# A minibinder against a cupin's proline loop

A proline sits in a loop of this target, a cupin type-2 domain-containing protein, offering a small nonpolar ring for a binder to lean on. The site around it mixes glycines, a few aliphatic side chains and several charged residues.

Target sequence: MNHESANFQFEKEIGWQDLGGGVQRQIMGYNGDLMMVKVKFEAGAVGAPHTHPHTQVTYVASGVFKFTTDGETKVIRTGDGVYMKPGVLHGCECVEAGVLIDTFNPVREDFL

Starting minibinder, 69 residues long: KLRSPKEKFEVYAEFFLDAGPRAIKNYRRRIKDKKKQGKDPSPNALDYLEGIEKKYKDLKEAYEKYLKQ

This is the structural model for those sequences.
């Protein structure tokens, strides 16, 4: 199975996957080692806490989020980042509508 | 060090019991605002709202029982 995206991902050409509850996702590139996704939240939308074996870093491209990781909750906003080690429980509540950029190692095959 | 399954349930429950009422309220408001714009809610949106309301209620009851142990 080929686990590799095209080189370029143009936002206007890629549809949004509706995840429900005011949350949408676009895949912005990947291979077996790495995947980047864009997750768009309406104000008040929740990313339910969950775990996965992937290492994750998250960048706040816009908005304000109340982000919980490993039982610690902080408010993060445009320009801030968060690190999640494999297996850590994490989730968020969107305070002001915005976009998170999530990057995973290895690929989230479950998104494909 | 990763949290135990019991500790993870506690974090999950406390997160959702805190954020859930706001999420439900905001989702209801979003449906209401669309109706004022002449947009009827989709069946999927109404099903989603009903689902999170039930999930919240069930989780609250389960966590209250958990804490009494």
């Amino acid at each position: 199975m080929n686990h590799e995206s095209a080189n370029f991902q143009f936002e206007k050409e890629i549809g949004w996957q509706d995840l429900g509850g005011g949350v949408q996702r676009q895949i912005m590139g990947y291979n077996g080692d790495l995947m980047m996704v864009k997750v768009k939240f309406e104000a008040g939308a929740v990313g339910a806490p969950h775990t996965h074996p992937h290492t994750q870093v998250t960048y706040v491209a816009s908005g304000v989020f109340k982000f919980t990781t490993d039982g610690e909750t902080k408010v993060i906003r445009t320009g801030d980042g968060v690190y999640m080690k494999p297996g850590v429980l994490h989730g968020c509540e969107c305070v002001e509508a915005g976009v998170l950029i999530d990057t995973f190692n290895p690929v989230r095959e479950d998104f494909l | 060090k990763l949290r135990s399954p019991k500790e993870k349930f506690e974090v999950y429950a406390e997160f959702f019991l805190d954020a859930g009422p706001r999420a439900i309220k905001n989702y209801r408001r979003r449906i209401k605002d669309k109706k004022k714009q002449g947009k009827d809610p989709s069946p999927n949106a109404l099903d989603y709202l009903e689902g999170i309301e039930k999930k919240y209620k069930d989780l609250k009851e389960a966590y209250e029982k958990y804490l009494k142990q």

Each candidate was compared with the reference, meaning the best design up to that point. All structures and changes in binding came from computation, with none measured in a laboratory.

## The charged contacts and the glycine turn

Introduced into the starting design, R22S produced a large predicted loss in binding. On the binder's first helix, R22 had formed a salt bridge with target E93, despite lying near the positive target K66. Serine is too short and uncharged to replace that bridge, which may explain why the candidate could not be placed reliably.

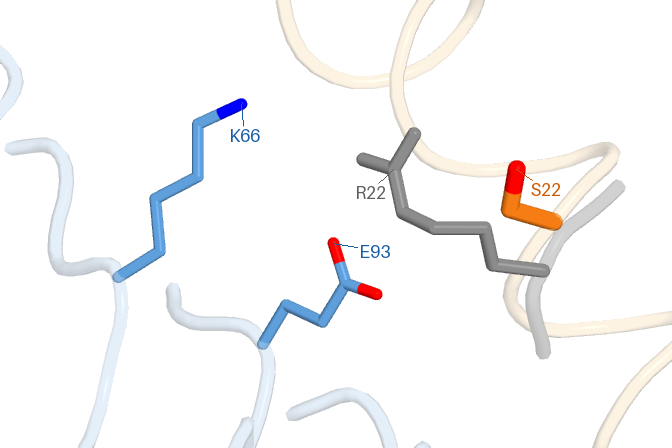
R22S beside target K66 and E93, with the old side chain in gray, the new one in orange and target residues in blue. These views use one predicted model apiece and draw its polar contacts as dashes; only those that persist from model to model count as bonds in the text.

When N26M/Y48H was introduced, predicted binding declined. Binder N26 had rested against target G44, while Y48, on the second helix, had covered target G20 and G21. Glycines leave backbone exposed for a broad ring to lie on, and histidine may have covered it less well. With no dependable model of the complex, however, neither edit could be singled out.

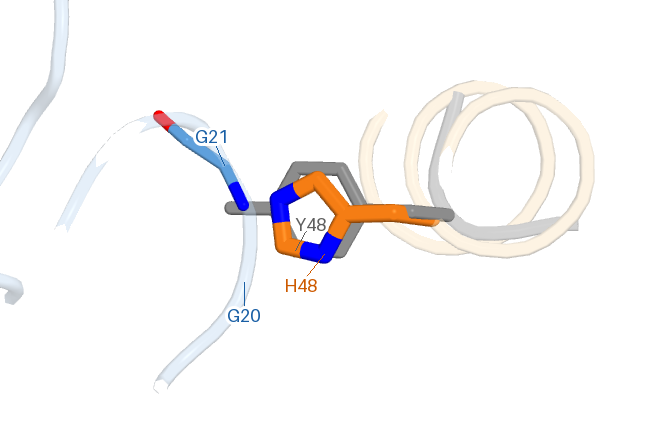
Y48H laid onto the earlier design's pose, with target G20 and G21.

The sequence containing R3L/A19T was predicted to bind much more loosely. In the binder's opening loop, R3 had made a salt bridge and a backbone hydrogen bond with target D70, while binder A19 had only grazed target E93. Leucine removed the charge and threonine added a branched side chain to the helix. Either could have mattered, and the binding position became uncertain.

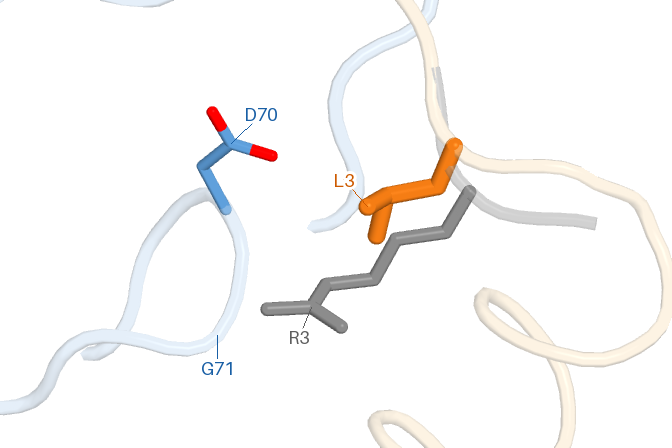
R3L near target D70 and G71.

## Along the two helices

Following L59W, the modelled complex showed greatly improved binding. L59, on the binder's second helix, had made no lasting contact, whereas tryptophan packed against target P49 and L89. Its large ring plausibly reached a nonpolar patch that leucine could not. The binder also shifted: its K8 took over the salt bridge to target D70 from R3, and its L2 left target G87. This candidate became the reference.

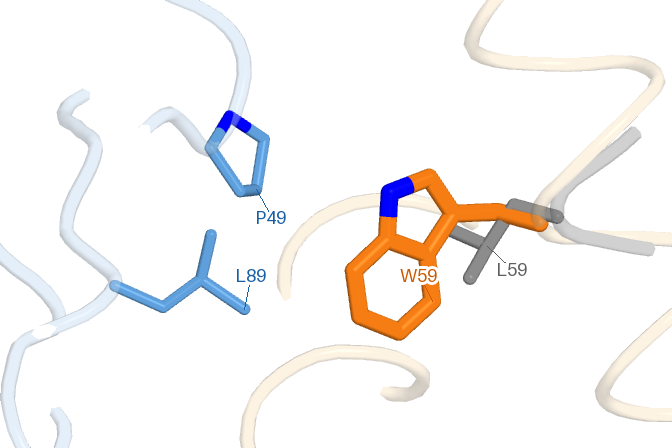
L59W with target P49 and L89, the old binder laid onto the new pose.

The Y27N variant performed better than the reference in the prediction, and the edit was kept. Y27, on the binder's first helix, had pressed against target G21 and hydrogen-bonded to its backbone. Asparagine only brushed that glycine, and binder F16 lost contact with target V46. These lost contacts did not explain the gain, though a smaller residue may have fitted the turn more comfortably.

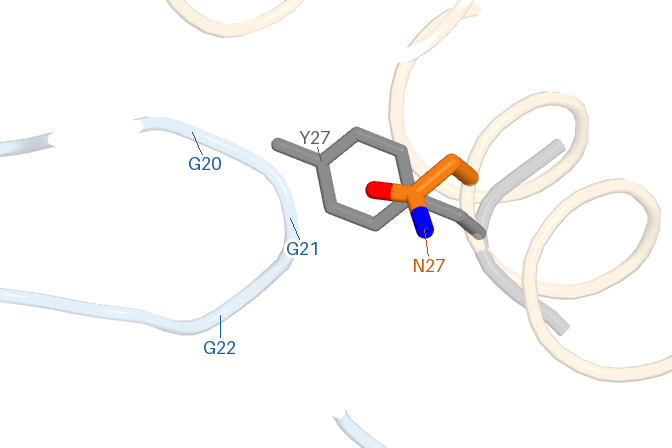
Y27N beside target G20, G21 and G22.

The short version for R22E: likely worse binding. The arginine's salt bridge to target E93 disappeared, and glutamate found no steady partner. Binder F15 also lost contact with E93, although binder F16 regained target V46. Together with the serine result, this suggested that a positive charge belonged opposite E93.

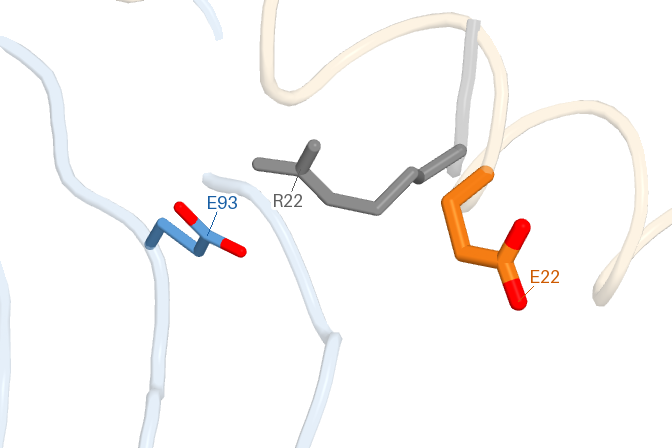
R22E opposite target E93.

## The aromatic center

Introduced into the reference, F16M/Y48F produced a large loss in computed binding. On the first helix, methionine still touched target A48 and P49, as F16 had. F48 still covered target G20 and G21 but lacked tyrosine's hydrogen bond to the backbone of target V46. Binder F15 and I52 also lost packing against target G91 and V46, respectively, and gains elsewhere evidently did not compensate.

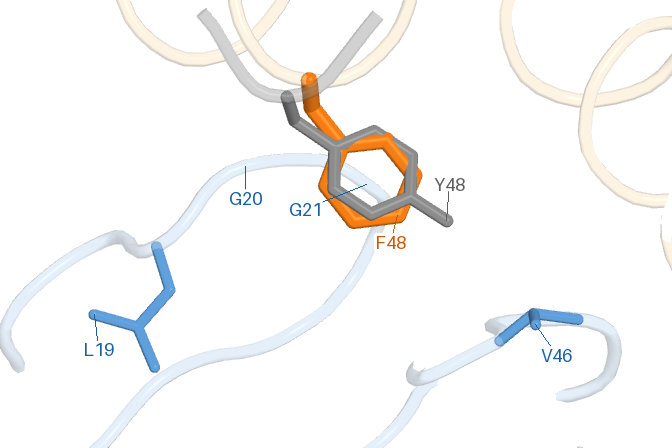
Y48F among target L19, G20, G21 and V46.

When F15Y/F16Y was introduced, predicted binding fell sharply. Binder F15 had nestled among target P49, T68, G91, C92 and E93, with F16 alongside on target A48 and P49. No reliable arrangement emerged for the tyrosines. An added hydroxyl needs room and a hydrogen-bond partner, and at least one of these positions may have been unable to supply them.

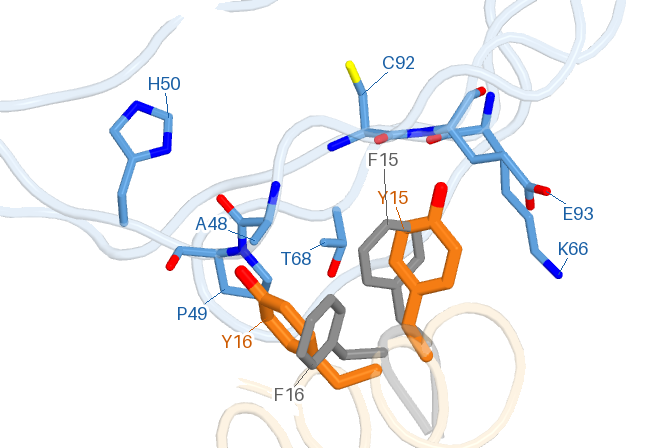
F15Y/F16Y laid onto the earlier design's pose, with target residues including A48, P49, T68 and C92.

The sequence containing Y48F alone was predicted to bind more loosely. The ring stayed on target G20 and G21, but the hydrogen bond to the target V46 backbone was again missing, which pointed to a useful role for the hydroxyl. The loss was smaller than with F16M/Y48F, implying that methionine had carried a cost of its own.

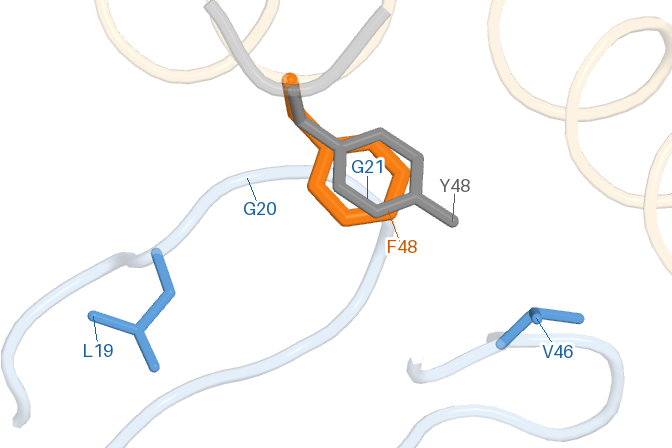
Y48F as a single edit, with target L19, G20, G21 and V46.

## The opening loop and the proline patch

Following K1R/Y12T, the complex showed improved predicted binding. Binder K1 had sat near the like-charged target K74, whereas R1 made no steady contact. On the first helix, Y12 had lain along target T68 through G71, hydrogen-bonding to the backbones of target D70, G71 and L89. The smaller threonine packed against target P49 and L89, and binder D18 gained a salt bridge to target K66. Less repulsion or a better fit could have been responsible, and both edits were carried forward.

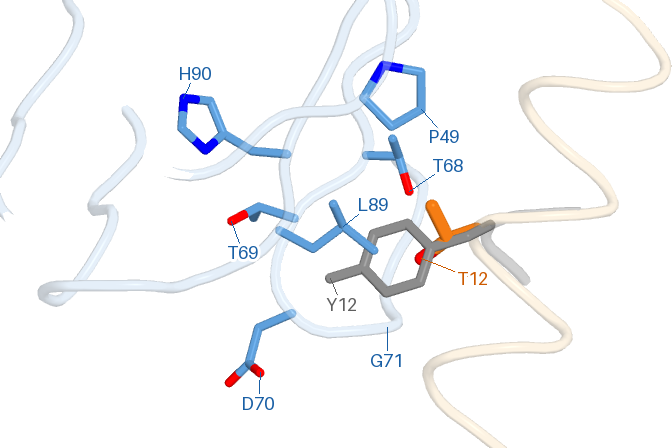
Y12T with target residues including P49, D70, G71 and L89.

Against the target, the F16N variant was predicted to perform far worse than the reference. Binder F16 had covered target A48 and P49, and with asparagine the binder had no convincing placement. A small polar amide was probably a poor partner for an alanine methyl group and a proline ring.

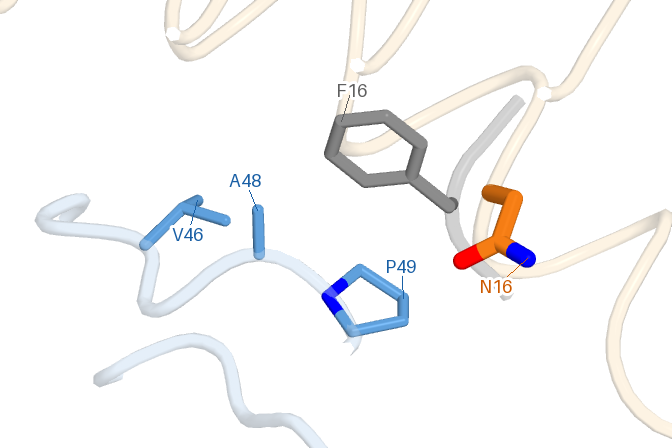
F16N laid onto the earlier design's pose, with target V46, A48 and P49.

For R3L/W59Y, the forecast was worse binding. Binder R3 had by now formed a salt bridge with target E72, while leucine only skimmed target D70, G71 and L89. Tyrosine did not keep tryptophan's hold on target P49 and L89, and binder K8 lost its bridge to target D70. Both charge pairing and ring packing suffered, so the cost could not be assigned to one edit.

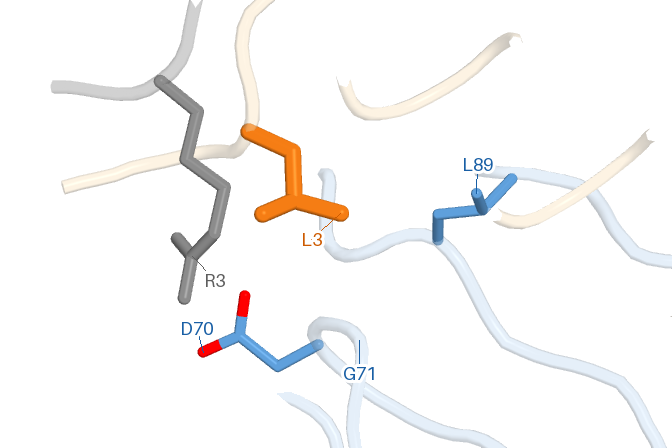
R3L with target D70, G71 and L89, the old binder laid onto the new pose.

## The middle of the first helix

Introduced into the reference, D18P produced a large predicted loss in binding. The binder's D18 had paired with target K66, despite the nearby negative charge of target E93. Proline removed that pairing and, lacking a backbone amide hydrogen, probably disturbed the helix as well. No trustworthy complex was obtained.

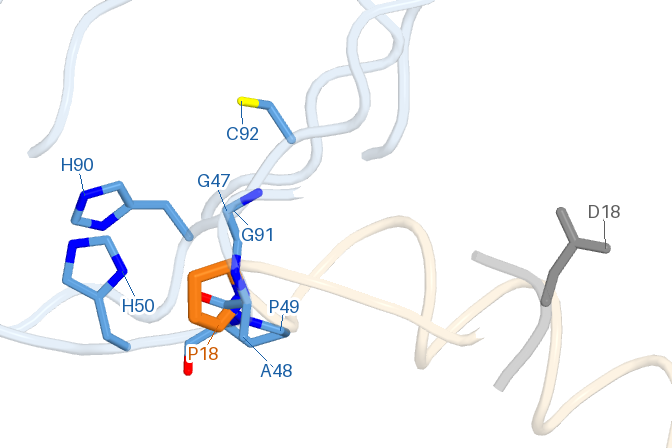
Binder D18P laid onto the earlier design's pose, with target G47 through H50 and H90 through C92.

When A19F was introduced, modelled binding declined steeply. Binder A19 had sat directly against target E93, and the phenylalanine candidate found no clear position on the target. There may have been room for little more than a methyl group, a reading consistent with the earlier candidate containing A19T.

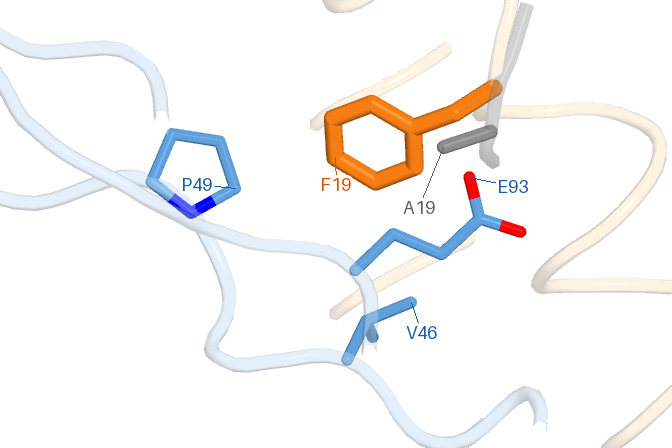
A19F near target V46, P49 and E93.

## From the glycine turn to the proline

The sequence containing N27Y was predicted to bind much more loosely. Tyrosine recovered its packing and backbone hydrogen bond at target G21, and binder F16 touched target V46 again, but binder K55 lost its hydrogen bond to the target P49 backbone. The bulky ring may have altered how the binder sat. In both directions, the comparison favored asparagine.

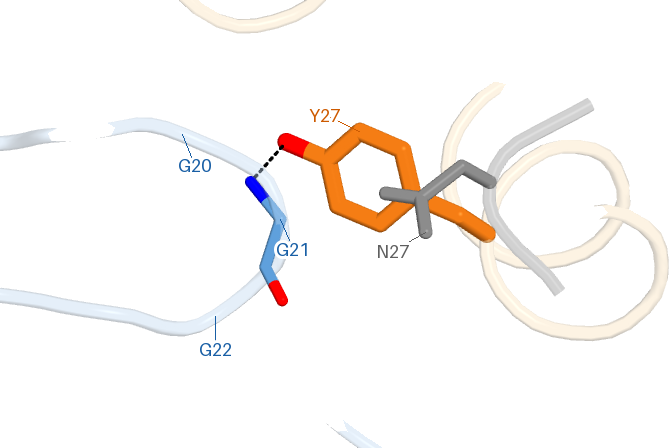
N27Y beside target G20, G21 and G22.

Following N44I/K55R, the computed complex showed impaired binding. On the second helix, N44 had hydrogen-bonded to the backbone of the target's D18, whereas isoleucine simply packed against target D18 and L19. R55 preserved lysine's bond to the target P49 backbone. The missing hydrogen bond at binder position 44 was a plausible cause, although neither edit was tested alone.

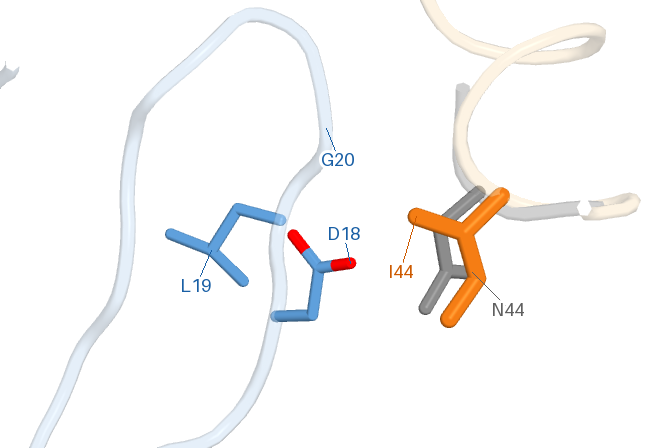
N44I with target D18, L19 and G20.

The F16I variant performed far worse than the reference in the prediction. Isoleucine kept contact with target P49 but not A48, while binder F15 lost target K66 and binder I52 lost target V46. A new hydrogen bond from binder R30 to the target G21 backbone did not make up the difference. Being nonpolar was apparently insufficient here, where a flat ring seemed to fit better.

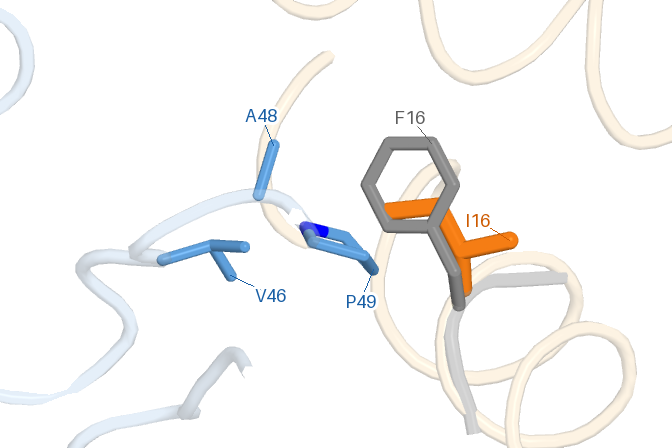
F16I near target V46, A48 and P49.

## What this target wants

The best design overall carried K1R/Y12T/Y27N/L59W and was predicted to bind far better than the start.

Its sequence: RLRSPKEKFEVTAEFFLDAGPRAIKNNRRRIKDKKKQGKDPSPNALDYLEGIEKKYKDWKEAYEKYLKQ

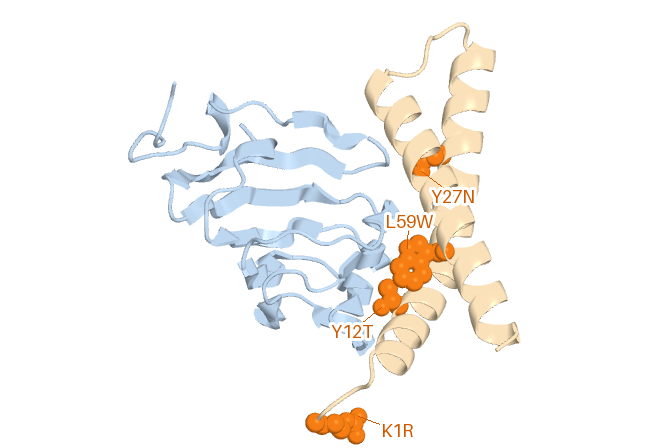
The whole final complex, with the target in pale blue, the binder in pale orange and the side chains of K1R/Y12T/Y27N/L59W as orange spheres.

The predictions favored a binder that surrounded target P49 with aromatic rings: phenylalanines at binder positions 15 and 16, and a tryptophan at 59 that also reached target L89. A compact threonine at binder position 12 joined that patch, though its benefit was never separated from K1R. Near the target's glycine turn, they favored tyrosine at binder position 48, asparagine at 27 and, less certainly, asparagine at 44, with Y48 and N44 hydrogen-bonding to target backbone.

Among the charges, the clearest preference was for binder R22 opposite target E93. The best model also paired binder R3, K8, D18 and R30 with target E72, D70, K66 and E42, respectively.

On the binder, the predictions argued against replacing F16, removing the positive charge at 22 or the hydroxyl at 48, and placing proline at 18, a bulky residue at 19 or tyrosine at 27. A larger side chain helped at 59, where it reached a nonpolar patch, but at 27 the residue that touched the target less was preferred.